Target, a PRD domain-containing protein from Lactobacillaceae: MVGKLPINSKYRSAIKKLTSIVTYQLAIDIDRESLDYNRFVTHLKFFWQYMMYNNEKQSIGDLSNDMLAIIKGKKVAAYECALKIKTFIHQTYNYDLSNEDLLYMTIHIARITENTGRQHDEV

Starting binder, a 65-residue minibinder: DDEFEEELEEAKAAFEALKEEAEEIFGGSSPEALRRVVEMLEFQFEFYAERIELEREEAEAEAEQ

The predicted pose of the binder on its target:
């Protein structure tokens, strides 16, 4: 057995789809060899594992709505991308991302667009 | 040469990067809100790390059969 590598699960296809949604929606050219790309994929794995395999979700309560409003104003493109991902996940897996899920997904996307925006172009 | 340990290190680095992003977005707003978001991001990381550890244990058990 080579290296006890993590078993490639069926979520690999989902991660590819999520990555494609981000690159298309944000019109960014992510260097797939970059640390930022690898960290983004790892962020999606965090979220996917938690979302799909955790039967009971943690919550920060009403703070999520206030914080979502803040990040929406600061990272509107990342937020809109997170909404596209919410739609994809609902249509494909019949799972509704909550406002709190949207908050965390938006943070994940904002991180990758923050670094790619610095390398990509001027707005 | 532990690939599971390397994956855990990469995951921790990714978590630290998310903390930086959260601080940038929320650091000027509410220290309490930032703390709660960071705690949840840390929980997501720990949940993922638990899954990696379970996969390692399953691989070892199968190799011993």
């Amino acid at each position: 057995m080579v290296g006890k590598l993590p078993i490639n699960s069926k979520y690999r296809s989902a991660i590819k789809k999520l990555t494609s949604i981000v690159t298309y929606q944000l019109a960014i050219d992510i260097d797939r060899e970059s640390l930022d790309y690898n960290r983004f994929v790892t962020h999606l794995k965090f979220f996917w594992q938690y979302m799909m395999y955790n039967n009971e979700k943690q919550s920060i309560g009403d703070l999520s709505n206030d914080m979502l409003a803040i990040i929406k104003g600061k990272k509107v493109a990342a937020y809109e991308c997170a909404l596209k991902i919410k739609t994809f996940i609902h249509q494909t897996y019949n799972y509704d991302l909550s406002n709190e899920d949207l908050l965390y997904m938006t943070i994940h996307i904002a991180r990758i667009t923050e670094n790619t925006g610095r390398q990509h172009d001027e707005v | 040469d532990d690939e599971f340990e390397e994956e855990l290190e990469e995951a921790k680095a990714a978590f630290e990067a998310l903390k930086e992003e959260a601080e940038e977005i929320f650091g000027g707003s509410s220290p309490e809100a930032l703390r709660r978001v960071v705690e949840m991001l840390e929980f997501q990381f720990e949940f993922y790390a638990e899954r990696i550890e379970l996969e390692r244990e399953e691989a070892e058990a199968e190799a011993e059969q």

The site is mostly helical. The target offers aromatic residues (His43, Phe46, Tyr50, Tyr104, His108), a hydrophobic patch (Met67, Ile70, Ile71, Leu103, Ile107) and positive charges (Arg39, Lys75, Arg111), and the binder lays two helices across them. Nothing here was measured: all structures and effects on binding are computed predictions.

All mutations are in the binder. Each variant is built on and compared with the current lead, initially the starting binder.

## Variant 1

Q: Should I expect E7L/F26Y/Y48W to leave binding intact, or change it?

A: Change it, for the worse, the prediction says. Binder Phe26 fills the target's hydrophobic patch. Tyrosine hydrogen-bonds to the target's Met67 backbone but loses Ile71, Leu103 and Ile107, perhaps because its hydroxyl resists burial. Binder Leu7 and Trp48 also find new partners and the whole binder shifts, so the cause is unclear.

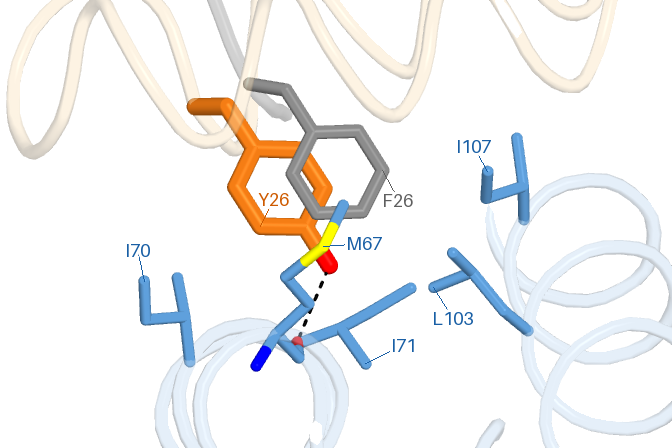
F26Y by target Met67, Ile70 and Ile107, with the old side chain gray, the new one orange and target residues blue. In every panel, a dashed line is a polar contact in that particular model; the text goes by what most predictions agree on, which may be fewer bonds.

## Variant 2

Q: Does A17G leave binding unchanged?

A: No, predicted binding goes up. Alanine rests against target Arg111, while glycine hardly reaches it, and binder Ala14 gains target His43 and Phe46. Removing the methyl group may let the first helix settle closer. A17G joins the lead.

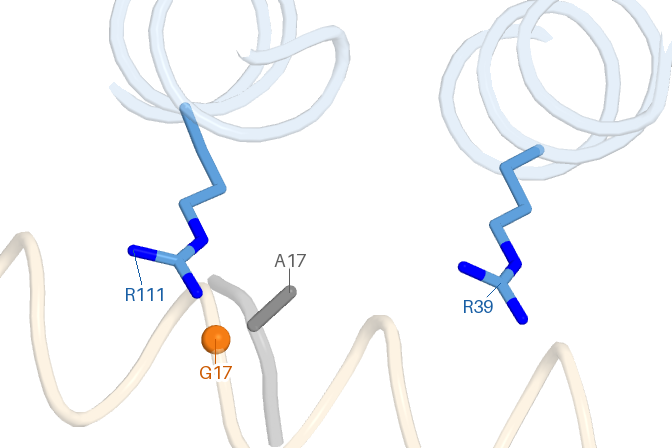
A17G with target Arg39 and Arg111.

## Variant 3

Q: How would E10Q/G17L/F45N change the interaction?

A: It is predicted to weaken it. Binder Gln10 gives up a salt bridge to target Arg39, and Leu17 adds bulk against the target's Arg39 and Arg111. Binder positions 14, 15, 18 and 45 all lose target Phe46, suggesting that the helices are pushed away from it.

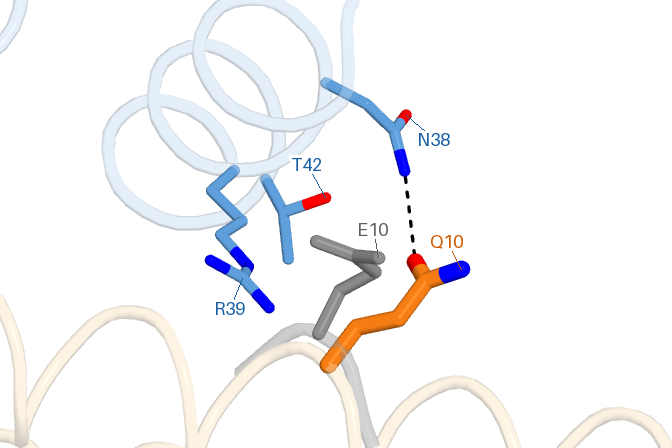
E10Q with target Asn38, Arg39 and Thr42.

## Variant 4

Q: Does F15R compromise binding relative to the current lead?

A: No, it roughly matches it in the model. Phenylalanine packs against target Phe46 and arginine only grazes it, so this ring pairing seems dispensable here.

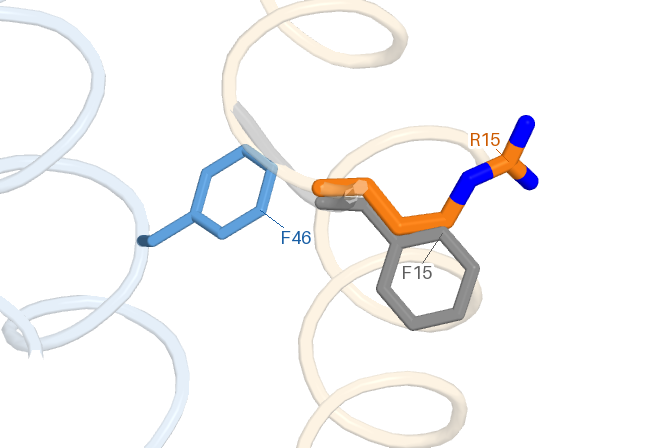
F15R with target Phe46.

## Variant 5

Q: E10D/A11Y/M40L: good idea or bad idea?

A: Bad idea; predicted binding drops sharply. The shorter binder Asp10 misses target Arg39, and Leu40 keeps target Tyr104 but loses Gln58. Binder Tyr11 takes up target Phe46 while positions 14, 15 and 18 lose it, possibly crowded out.

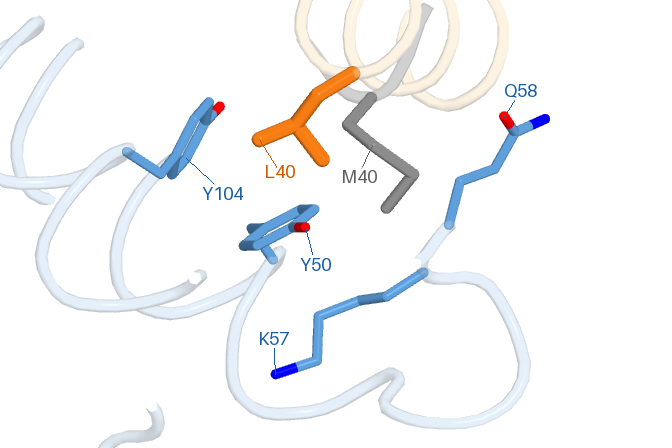
M40L with target Tyr50, Gln58 and Tyr104.

## Variant 6

Q: Should I expect A14L/L18V/E20Q to preserve binding, or change it?

A: Expect a change for the worse. Binder Leu14 adds target Thr42, but the shorter Val18 loses target His43, Phe46 and Ile107, perhaps leaving a gap. Binder Gln20 also forfeits a salt bridge to target Arg111.

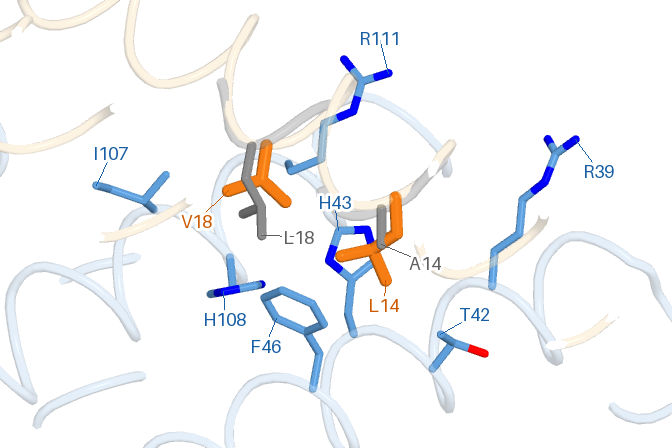
L18V and A14L with target His43, Phe46, Ile107 and His108.

## Variant 7

Q: Does R36I/M40V/Q44I leave binding unchanged?

A: No, computed binding goes down. The new hydrophobic side chains cannot keep two hydrogen bonds: binder Arg36 to the target's Ser59 backbone, and binder Gln44 to target His108. Binder Val40 also falls short of target Gln58. Any of these could contribute.

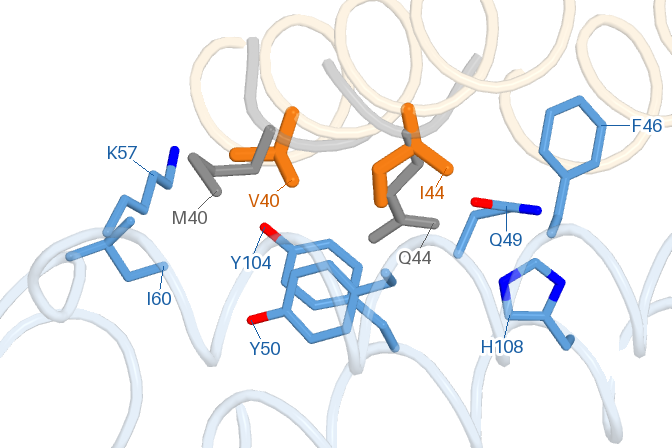
M40V and Q44I with target Tyr50, Tyr104 and His108.

## Variant 8

Q: How would V37Y change the interaction?

A: It would weaken it greatly, by prediction. Binder Val37 sits against target Met67 and Tyr104. With tyrosine there, the binder has no reliable placement, so the ring is probably too large.

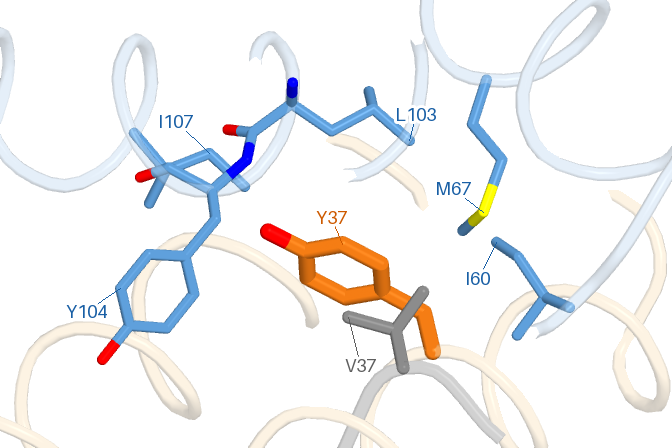
V37Y with target Met67, Leu103 and Tyr104.

## Variant 9

Q: Does L18R compromise binding?

A: Yes, severely in the model. Binder Leu18 nestles among target His43, Phe46, Ile107 and His108. Arginine hydrogen-bonds to that His108 but loses the two hydrophobic partners, and binder Phe26 loses target Ile71 and Ile107. One hydrogen bond likely cannot repay burying a charge.

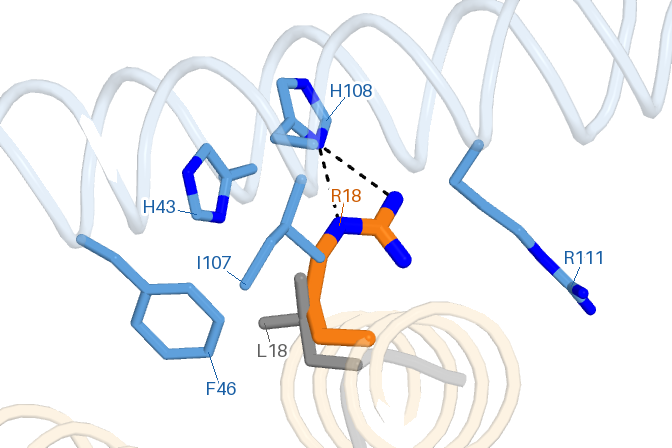
L18R with target His43, Phe46, Ile107 and His108.

## Variant 10

Q: Is A14V/R36A/Y48H a good idea or a bad one?

A: Good idea; predicted affinity rises. Binder Val14 adds target Thr42 to His43 and Phe46. Binder His48 trades target Lys45 for a hydrogen bond to Gln49, and binder Ala36 still touches target Ile60 despite losing arginine's hydrogen bond. No one mutation can take the credit, and all three join the lead.

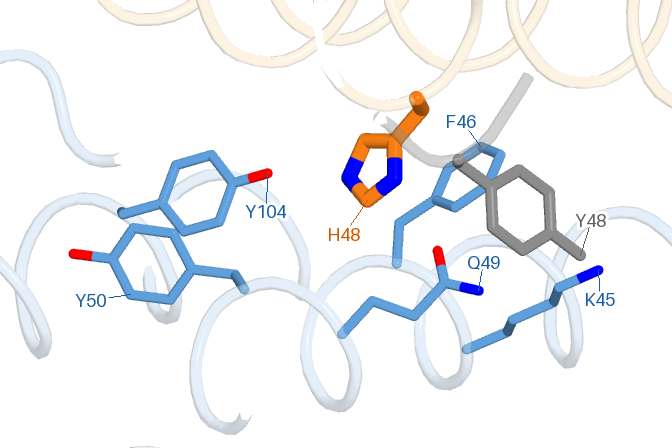
Y48H with target Lys45, Phe46 and Gln49.

## Variant 11

Q: Should I expect E10I/A33R/F45Y to leave binding intact?

A: Yes, the model leaves it about intact. Binder Arg33 keeps target Met67 and gains a salt bridge to Asp66, while binder Ile10 loses the one to target Arg39. These may cancel, or neither may matter much. Binder position 45 has no lasting contact either way.

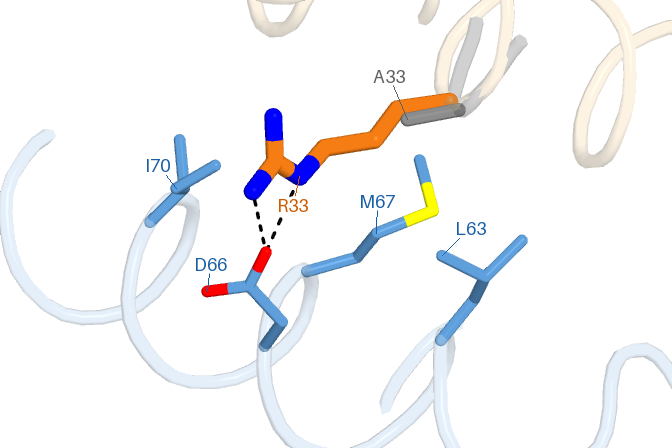
A33R with target Asp66, Met67 and Ile70.

## Variant 12

Q: Does F15S leave binding unchanged?

A: No, predicted binding falls. In this lead, binder Phe15 spans target Phe46 and Tyr104, and serine reaches only Phe46. Since arginine was tolerated in the previous lead, side-chain size may matter more than aromaticity.

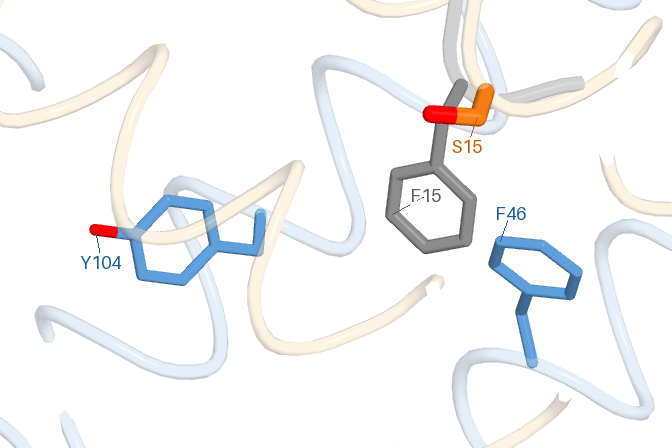
F15S with target Phe46 and Tyr104.

## Variant 13

Q: How would L18F/E21L/M40I change the interaction?

A: It is expected to weaken it greatly. Binder Leu21 loses glutamate's salt bridge to target Lys75 and its contact with Ile107, and binder Glu24 loses that lysine too. Binder Phe18 keeps leucine's partners and Ile40 adds target Gln58 and Ile60, so lost charge pairing is plausible, though not isolated, as the cause.

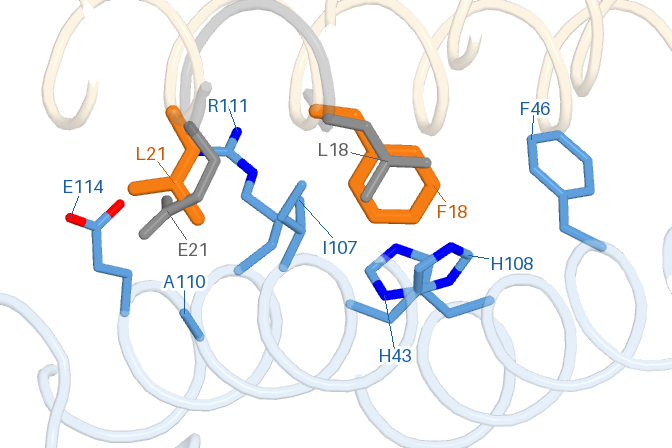
E21L and L18F with target His43, Ile107 and Arg111.

## Variant 14

Q: Does E6R compromise binding?

A: No, the predictions are about level. Neither side chain holds a contact with the target, which probably makes the charge reversal harmless.

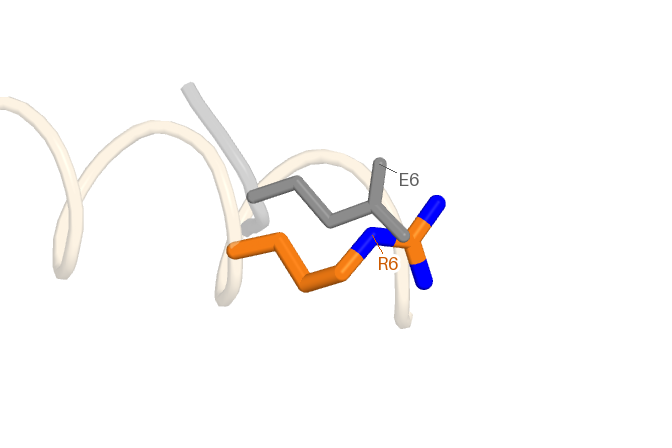
E6R, with no target residue near enough to draw.

## Variant 15

Q: E10I alone: good idea or bad idea?

A: Neither, really; modelled binding holds steady. Isoleucine loses the salt bridge to target Arg39 but packs against the target's Leu35, Asn38, Arg39 and Thr42, which may compensate.

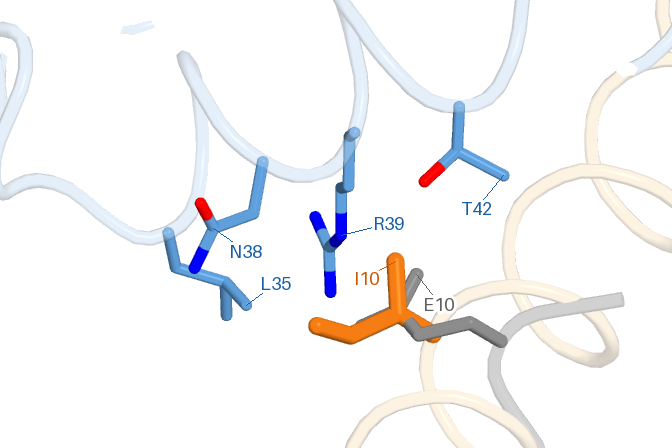
E10I with target Leu35, Asn38, Arg39 and Thr42.

## Variant 16

Q: Should I expect F45Y alone to change binding?

A: No, expect it to stay intact. Neither ring engages the target consistently, so the added hydroxyl has little to affect.

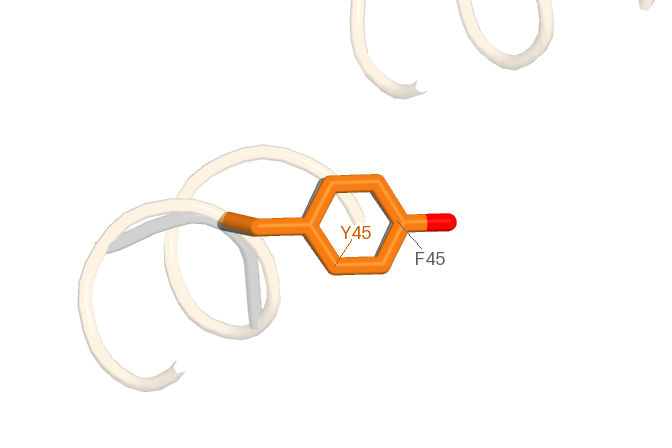
F45Y, with no target residue within drawing range.

## Variant 17

Q: Does E21R/L34V/L41T leave binding unchanged?

A: No, predicted binding falls steeply. Binder Arg21 pairs with target Glu114 but puts positive charge beside Lys75 and Arg111, where repulsion likely outweighs the gain. Binder Thr41 also loses target Tyr104, and Val34 loses a faint contact with target Met67.

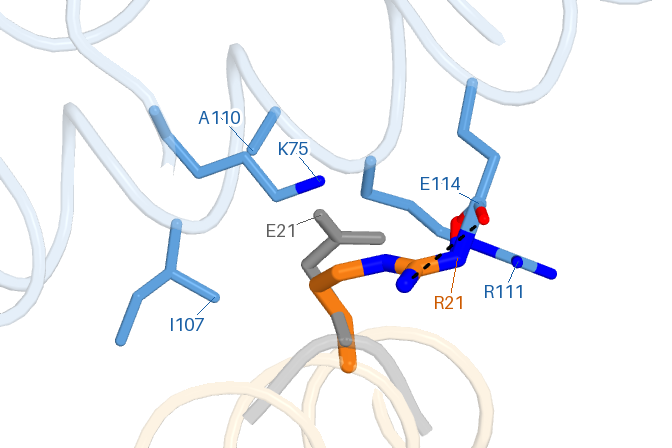
E21R with target Lys75, Arg111 and Glu114.

## Variant 18

Q: How would E20V change the interaction?

A: It likely wouldn't, going by the prediction. Valine drops the salt bridge to target Arg111, so that pairing seems to add little, perhaps because water competes for it.

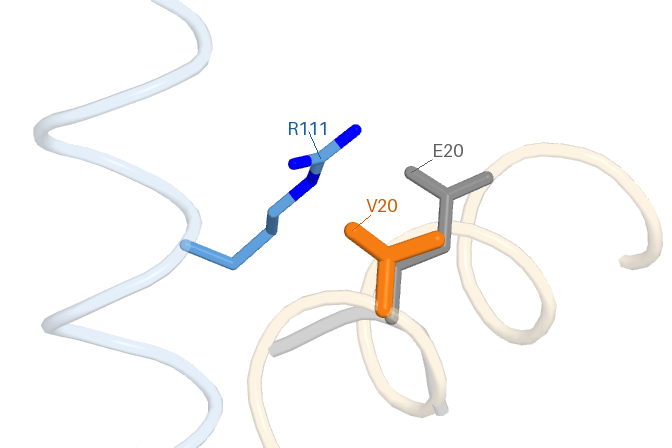
E20V with target Arg111.

## Variant 19

Q: Does Q44M compromise binding relative to the current lead?

A: Yes, predicted binding suffers badly. Methionine touches target Tyr50 and Tyr104 just as glutamine does, so the local contacts don't explain it. Farther off, binder Glu10, Phe15 and Phe43 lose their links to target Arg39, Phe46 and Glu56, respectively.

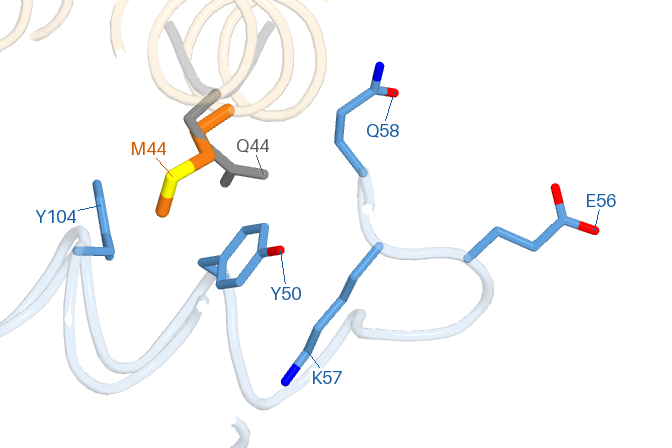
Q44M with target Tyr50 and Tyr104.

## What this target wants

The best design is variant 10, which carries A14V/A17G/R36A/Y48H and is predicted to bind far better than the start.

Final binder: DDEFEEELEEAKAVFEGLKEEAEEIFGGSSPEALRAVVEMLEFQFEFHAERIELEREEAEAEAEQ

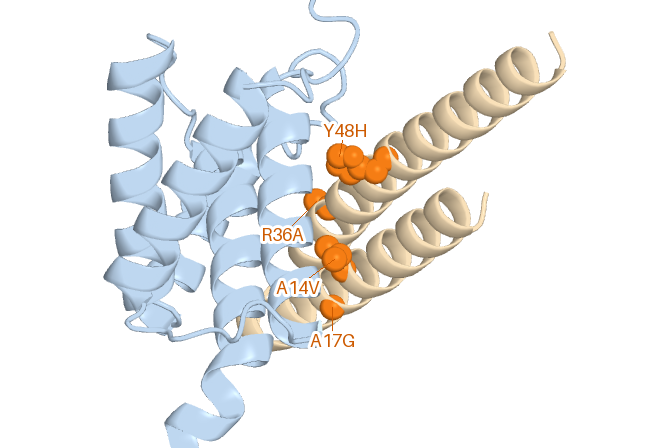
The final complex, with the target pale blue, the binder pale orange and side chains that differ from the start as orange spheres.

On the binder's first helix, the predictions favor glycine at 17, leucine at 18 against target His43, Ile107 and His108, and a large side chain at 15. They also favor phenylalanine at 26 on the hydrophobic patch and glutamate at 21 near target Lys75, though these two were changed only in combinations.

On the second helix, they favor compact valine at 37 against target Met67 and glutamine at 44 by target Tyr50 and Tyr104. Every variant replacing binder Met40, which also meets that Tyr104, fares worse, but each carries other mutations. Binder Val14, Ala36 and His48 are favored as a set, while positions 6, 10, 20 and 45 tolerate the single substitutions tried.

The predictions argue against arginine at binder position 18, serine at 15, a large ring at 37, methionine at 44 and, less certainly, removing or reversing the negative charge at 21.